# Minibinder design against a bacterial four-helix bundle

The target was a bacterial four-helix bundle protein, possibly one domain of a larger chain. The binding site brought together helical surfaces near both ends of its sequence and the loop that forms its C-terminal tail.

Target sequence: MDKPHKKLDVWKLSMELSRRIYHLTAGNPGEGKFGLVPQMRRAAVSVPSNLAKGAARSSDNEFRNFLSIARSSLSELDTQLDLSQQLGFITVESRSEVDGLLTRVDKMLYALYQLKKGIVPSK

Starting design, a helical minibinder of 84 residues: HIPYTERERARKTEIAADFLEGQYGLTERRAEEIARRVVRRAEENGTKVLRALFEVAYELARDGELDADPEAVRELGRDLVPKD

All structures and binding outcomes here were predicted by computer rather than measured. Each mutant was made from the best design at that point, called the parent, and compared with it.

## The first helix and neighboring contacts

The first mutant changed isoleucine 15 to leucine and glutamine 23 to leucine, and its predicted affinity decreased sharply. In the binder's first helix, Ile15 had rested against target Tyr110, Ala111, Gln114, Leu115 and Ile119, while Gln23 hydrogen-bonded to target Asp9 and its backbone. A leucine side chain cannot make such bonds, but the mutant could not be placed reliably, and the two effects could not be separated.

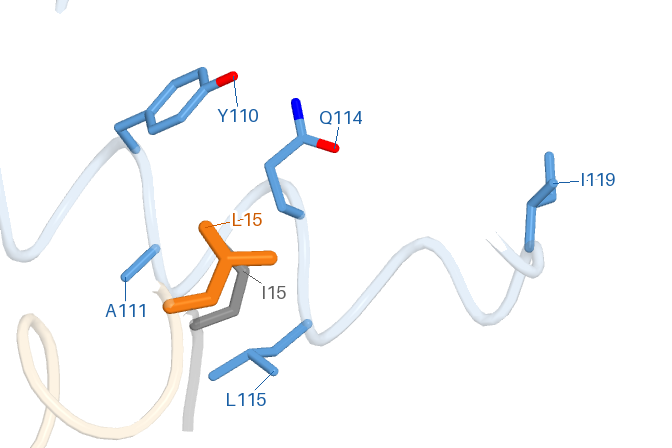
Isoleucine 15 to leucine near target Tyr110, Ala111 and Leu115, with the old side chain gray, the new one orange and target residues blue. Throughout, dashed lines are the polar contacts of just the one model drawn; only those that persist from model to model count as bonds in the text.

With glutamine 23 changed to asparagine and glutamate 75 to tyrosine, predicted association was strongly disfavored relative to the parent. No dependable complex emerged. Asparagine keeps the amide but is shorter, so it may have fallen short of target Asp9. Tyrosine also removed a negative charge from the binder's fourth helix, beside target Lys7.

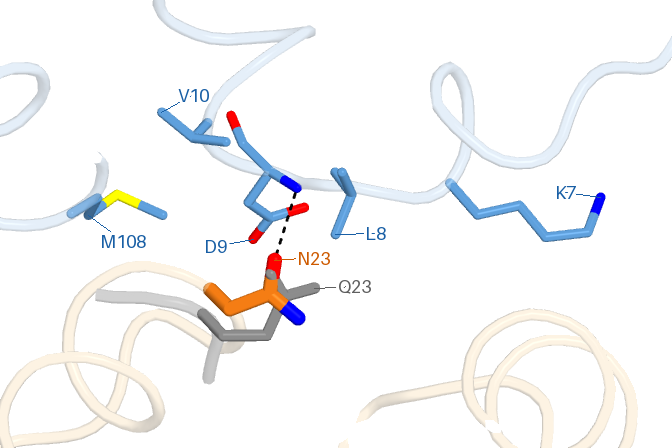
Glutamine 23 to asparagine, with target Lys7, Asp9 and Met108.

The mutant combining isoleucine 15 to valine with leucine 50 to phenylalanine was predicted to engage the target about as strongly as the parent. Val15 kept target Ala111, Gln114 and Leu115 but lost Tyr110 and Ile119. In the binder's third helix, Phe50 extended beyond target Leu115 to Leu112 and Lys116. The backbone hydrogen bond from binder Gly22 to target Arg104 also disappeared. The pair was not kept.

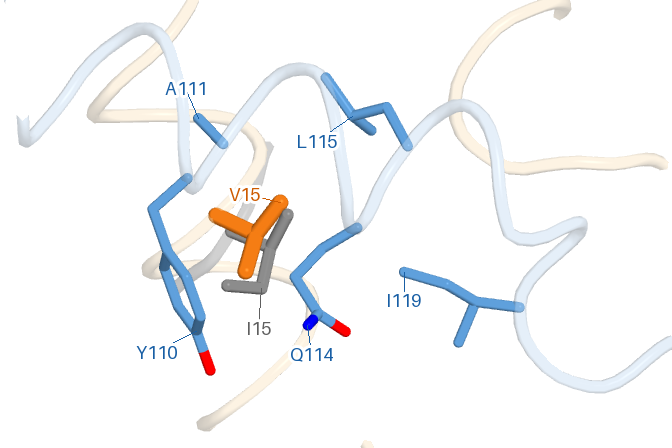
Isoleucine 15 to valine, with target Tyr110, Ala111, Gln114, Leu115 and Ile119.

Pairing isoleucine 15 to valine with glutamine 23 to aspartate gave a mutant predicted to bind far worse. Its placement was uncertain. Since Val15 had been tolerated in the previous combination, Asp23 was the likelier cause: it would replace a hydrogen-bond donor with a negative charge facing target Asp9.

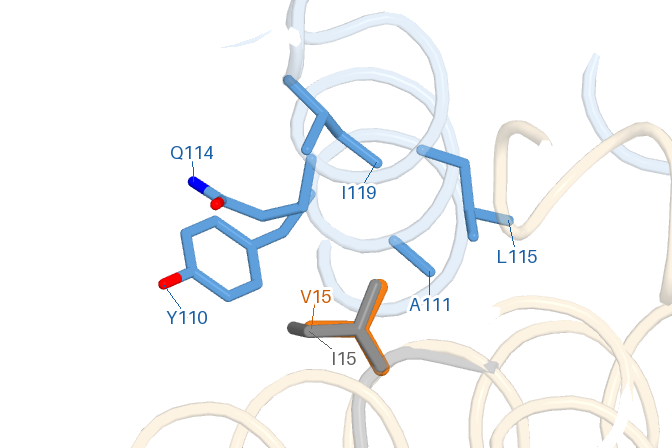
Isoleucine 15 to valine, shown against target Ala111, Gln114 and Leu115.

## The fourth helix and the target's N-terminal region

Changing glutamate 75 to proline decreased the binder's predicted affinity. Glu75 had lain against target Lys7, and the mutant had no well-defined binding position. Proline removes the complementary charge and lacks the backbone hydrogen that a helix normally uses, so a local distortion may have contributed.

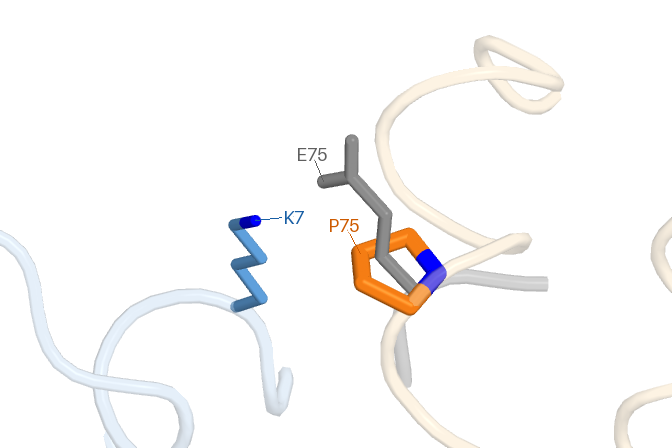
Glutamate 75 to proline, with target Lys7.

Predicted affinity fell steeply for the mutant changing glycine 22 to glutamate and leucine 76 to tyrosine. Binder Gly22 had approached target Arg104 through its backbone, and binder Leu76 had nestled against target Lys7 and Leu8. Both replacements added bulk and might have crowded the interface, although there was no trustworthy model to show it.

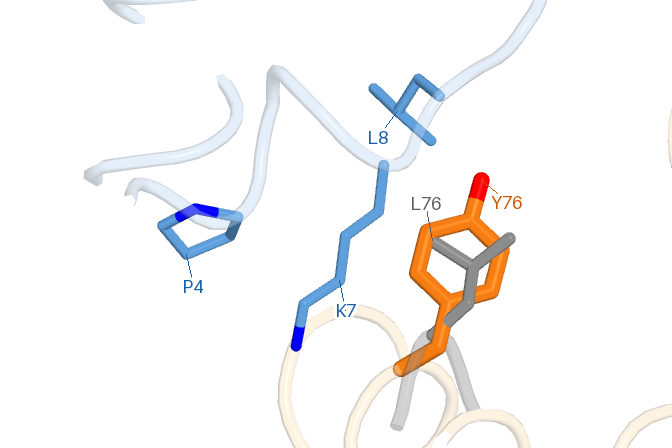
Leucine 76 to tyrosine, with target Pro4, Lys7 and Leu8.

## Around target Asp60, Phe63 and the tail

For the binder changing isoleucine 2 to serine and lysine 48 to arginine, predicted association was favored over the parent. Neither residue at position 2 made lasting contact. Lys48, in the loop before the binder's third helix, had only grazed target Asp60, whereas Arg48 formed a salt bridge with it and lay along target Gly118 and Val120. Arginine's reach and broad charged end offered a plausible explanation, though the changes were not tested separately. Binder Gly22 lost its bond to target Arg104. This mutant became the parent.

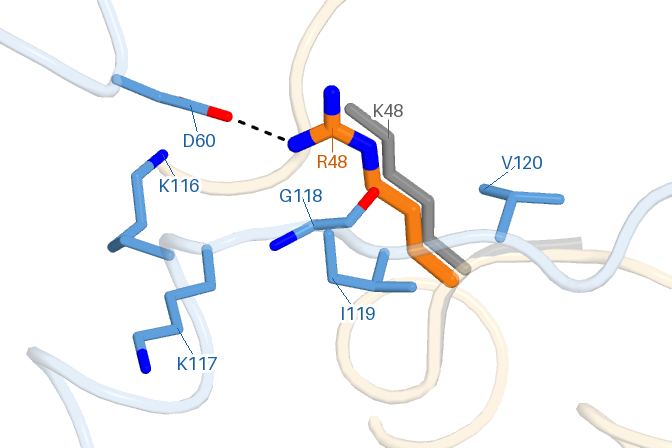
Lysine 48 to arginine, with target Asp60, Gly118 and Val120.

The leucine 50 to phenylalanine mutant, now without a partner change, engaged the target about as strongly as the parent in the prediction. The ring again added target Leu112 and Lys116 to the existing Leu115 contact. There appeared to be room for it, but the extra contact brought no clear benefit, and Leu50 stayed.

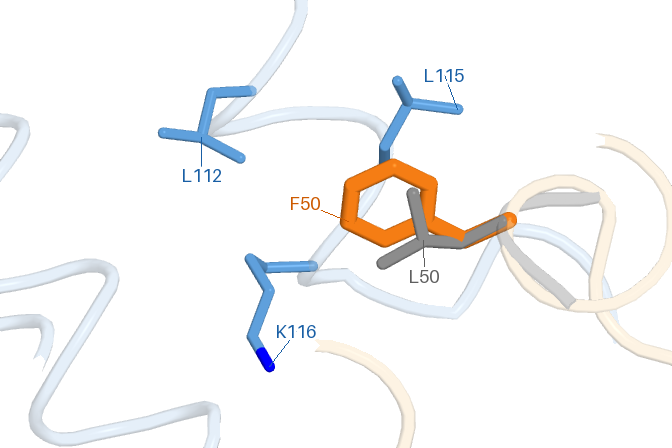
Leucine 50 to phenylalanine, with target Leu112, Leu115 and Lys116.

The leucine 80 to tyrosine mutant was predicted to bind worse. In the binder's fourth helix, Leu80 had touched target Leu8 and Phe63, with a backbone hydrogen bond to Lys116. Tyr80 kept these, reached target Pro4 and Ala55, and hydrogen-bonded to the backbone of target Pro4 and His5. Binder Pro82 lost contact with target Asp60. The contacts did not readily explain the decline, though fitting the larger polar ring may have carried a cost.

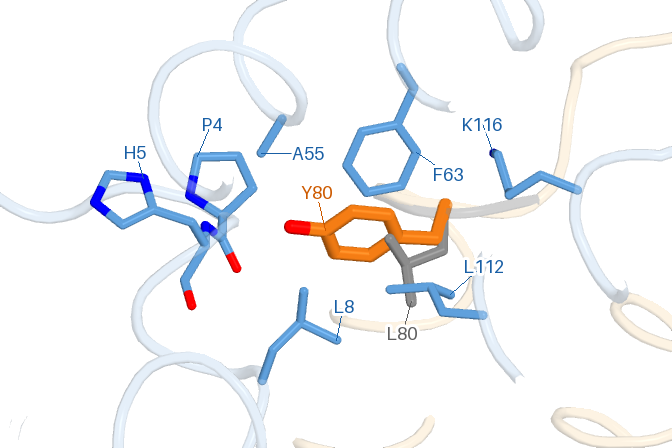
Leucine 80 to tyrosine, with target Pro4, His5, Leu8, Ala55 and Phe63.

Introducing tyrosine 4 to serine and arginine 48 to serine left predicted affinity about unchanged. Neither serine held a steady contact. The binder gave up Tyr4's contact with target Pro121, Arg48's with target Asp60, Gly118 and Val120, and Pro82's with target Asp60. Why this cost so little was unclear, but it showed that the Arg48 salt bridge was not indispensable. The parent was retained.

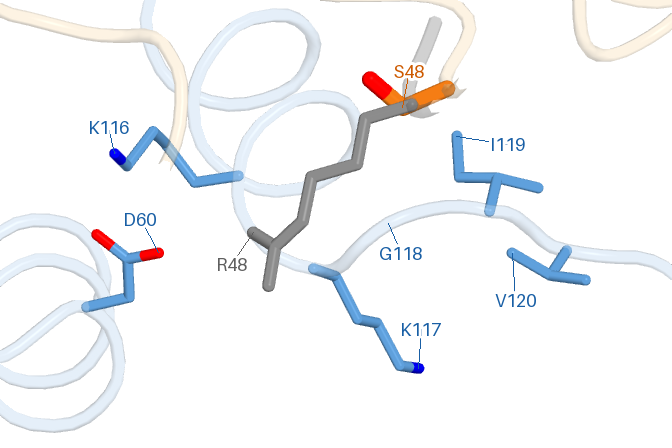
Arginine 48 to serine, with target Asp60, Gly118 and Val120.

The mutant changing arginine 48 to leucine and valine 49 to tryptophan had much lower predicted affinity. It could not be positioned reliably. Leucine could not pair with target Asp60, but neither could the tolerated serine. That pointed toward tryptophan, which put a large ring where binder Val49 had fitted against target Leu115.

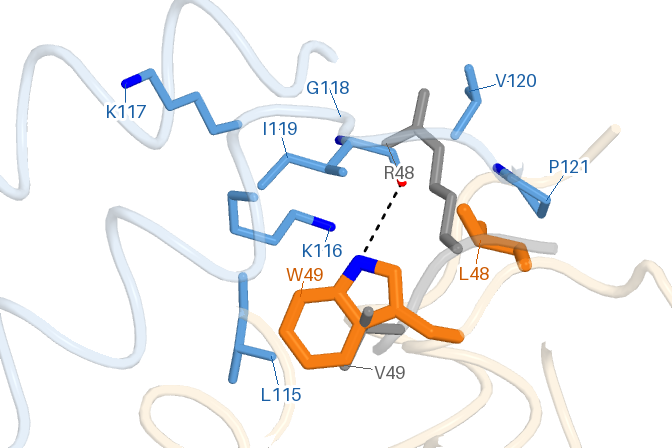
Arginine 48 to leucine and valine 49 to tryptophan, with target Leu115 through Pro121.

With tyrosine 4 changed to isoleucine and valine 49 to tryptophan, predicted association was heavily disfavored. Again the model settled on no clear arrangement. Binder Tyr4 had touched target Pro121, but its loss had been tolerated before. Trp49, common to this mutant and the previous one, was probably too bulky for the space beside target Leu115.

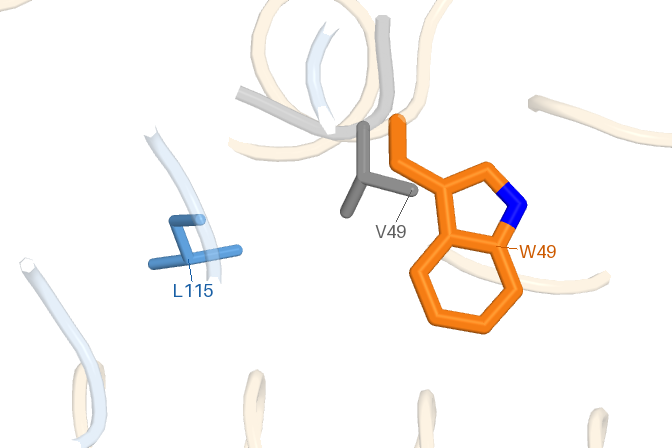
Valine 49 to tryptophan, with target Leu115.

The mutant changing tyrosine 4 to proline and lysine 12 to alanine was predicted to engage the target more strongly than the parent. Binder Pro4 met target Ser122, where Tyr4 had met Pro121. Lys12 had held no steady contact in this parent, and Ala12 just brushed target Ile119. Binder Ile15 gained contact with target Ile119, and Ala42 and Glu43 of the binder's second helix with target Pro121, while binder Pro82 lost target Asp60. Smaller side chains may have let the tail settle closer, though neither change could be credited alone. Both were carried forward.

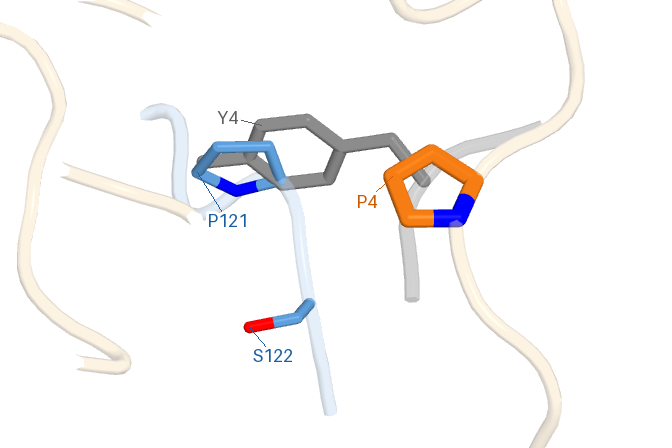
Tyrosine 4 to proline, with target Pro121 and Ser122.

## Around target Asp9 and Leu8, and away from the site

Changing glutamine 23 to glutamate and leucine 50 to threonine gave a mutant predicted to bind much worse. No credible complex was obtained. Binder Gln23 had bonded to target Asp9 and the backbone of Lys7 and Asp9. Glutamate matches its length but cannot donate hydrogen bonds when charged, and might repel Asp9. Threonine also offered less hydrophobic surface to target Leu115, so either change could have contributed.

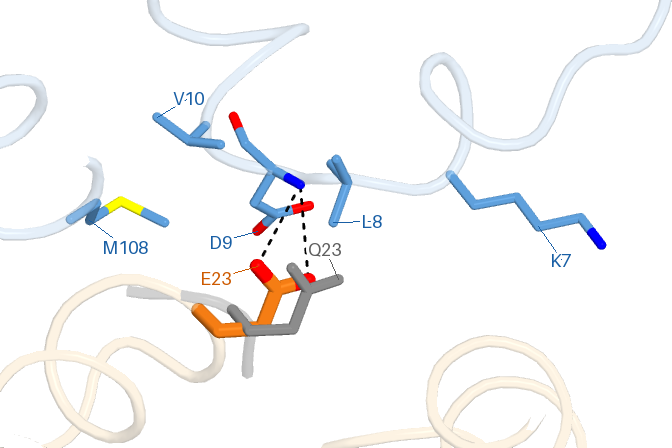
Glutamine 23 to glutamate, with target Lys7, Leu8 and Asp9.

Introducing arginine 37 to glutamine left predicted affinity essentially where it was. Neither side chain at this position in the binder's second helix made sustained contact with the target, which probably explained the indifference. The change was not adopted.

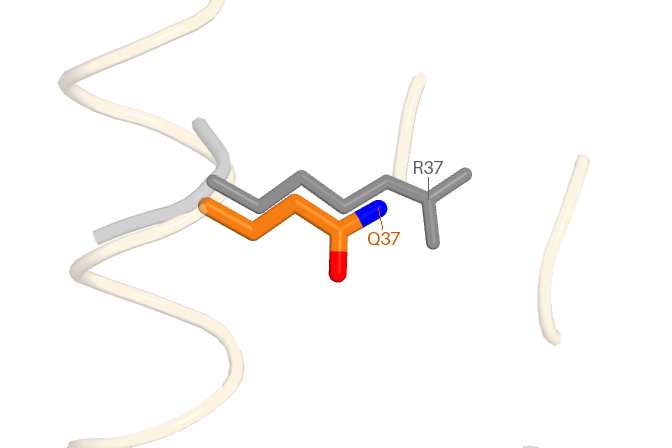
Arginine 37 to glutamine, with no target residue near enough to be drawn.

The leucine 80 to methionine mutant's predicted affinity was maintained. Met80 preserved the contact with target Phe63 and the backbone bond to Lys116, and reached Leu8, which Leu80 did not in this parent. Binder Phe19 also gained target Leu8, while binder Gln23 lost its bond to the Asp9 side chain. A flexible nonpolar chain seemed to suit the spot better than tyrosine had, but Leu80 remained.

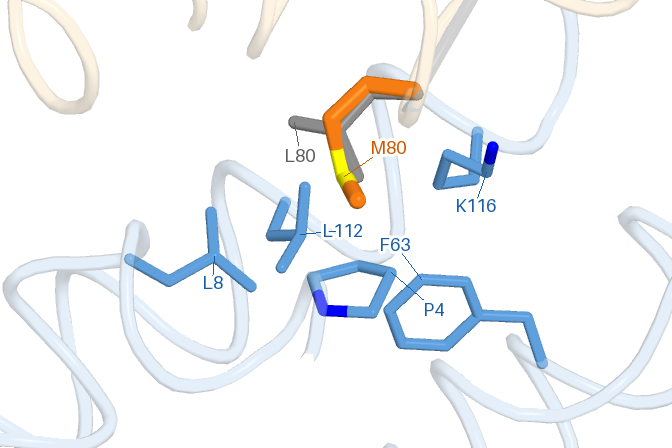
Leucine 80 to methionine, with target Leu8, Phe63 and Lys116.

## The first helix against the target's last helix

For the binder changing arginine 11 to methionine and arginine 48 to histidine, predicted association was disfavored relative to the parent. Met11 lost Arg11's hydrogen bond to target Tyr110 and found no steady replacement. His48 kept target Gly118 but not the Asp60 salt bridge. Binder Ile15 gained target Tyr110, but binder Ala42 lost target Pro121 and binder Val49 lost its backbone hydrogen bond with target Ile119. A looser hold on the tail may have mattered, though neither change was isolated.

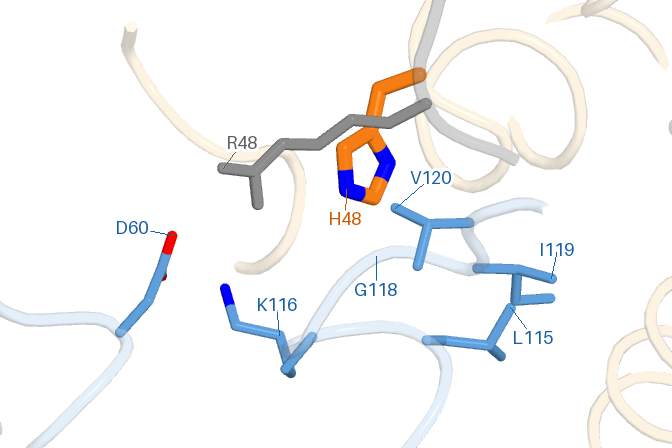
Arginine 48 to histidine, with target Asp60, Gly118 and Ile119.

The arginine 11 to phenylalanine mutant was predicted to engage the target more strongly than the parent. Phe11 traded the hydrogen bond to target Tyr110 for contact with target Gln114, and binder Ile15 gained Tyr110. Ile15 had also done so beside Met11, which itself held no steady contact, so the flat ring lying against Gln114 may have been the useful feature. This mutant became the parent.

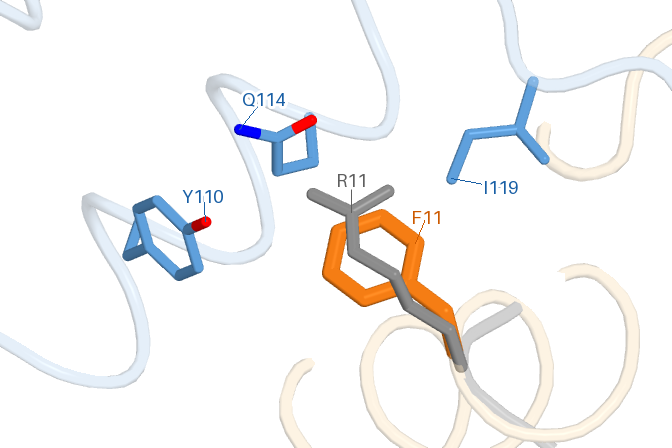
Arginine 11 to phenylalanine, with target Tyr110, Gln114 and Ile119.

The glycine 22 to tryptophan mutant was predicted to bind far worse. Gly22 had only skimmed target Asp9 and Met108, whereas Trp22 pressed against target Arg104 and Met108. Binder Asp18 and Glu21 lost their salt bridges to target Lys107, and binder Glu8 lost its hydrogen bond to target Ser122. The ring probably displaced the first helix, sacrificing contacts along its length.

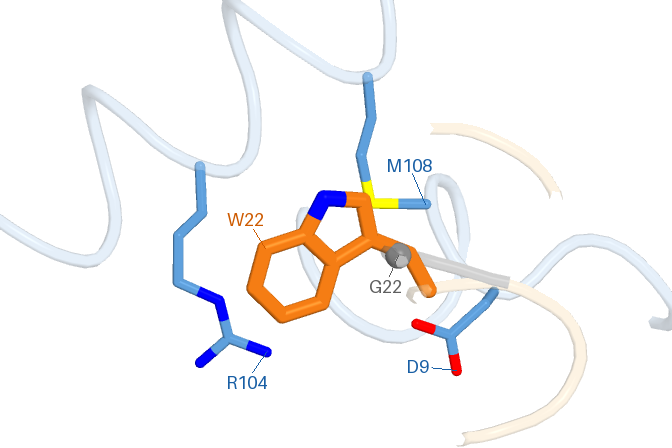
Glycine 22 to tryptophan, with target Asp9, Arg104 and Met108.

## The interface as a whole

The best design carried isoleucine 2 to serine, tyrosine 4 to proline, arginine 11 to phenylalanine, lysine 12 to alanine and lysine 48 to arginine. It was predicted to bind far better than the start, with a confidently modelled interface.

Final sequence: HSPPTERERAFATEIAADFLEGQYGLTERRAEEIARRVVRRAEENGTRVLRALFEVAYELARDGELDADPEAVRELGRDLVPKD

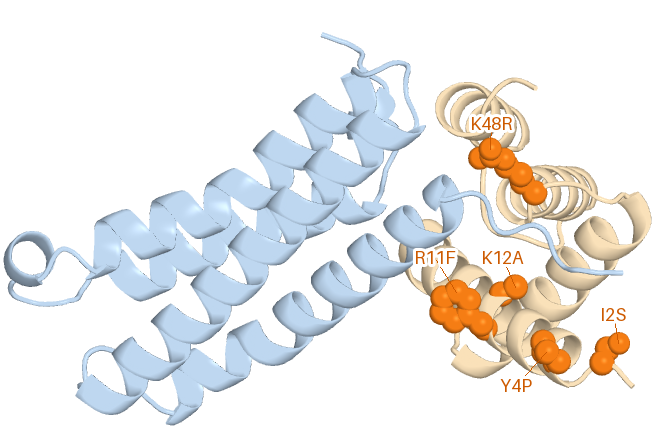
The final complex, with the target pale blue, the binder pale orange and side chains differing from the start as orange spheres.

The predictions favored a hydrophobic center of binder Ile15, Phe19, Val49 and Leu50 around target Leu115, with Phe11 against target Gln114. Position 49, whose backbone bonded to target Ile119, appeared to need a compact side chain, while position 50 accepted phenylalanine. Binder Leu76 and Leu80 covered target Leu8 and Phe63, and leucine or methionine was preferred to tyrosine at 80. Proline 4 and alanine 12 were favored as a pair near the target's tail.

Around that center, the favored design placed binder Asp18 and Glu21 against target Lys107, and Glu75 and Asp79 against target Lys7. Arg48 paired with target Asp60 but seemed less critical. Gln23, facing target Asp9, looked worth preserving: every mutant replacing it was predicted to bind far worse, although each carried a second change. The predictions argued against bulk at binder positions 22 and 49, proline at 75 and probably negative charge at 23, and they did not reward extra contacts for their own sake.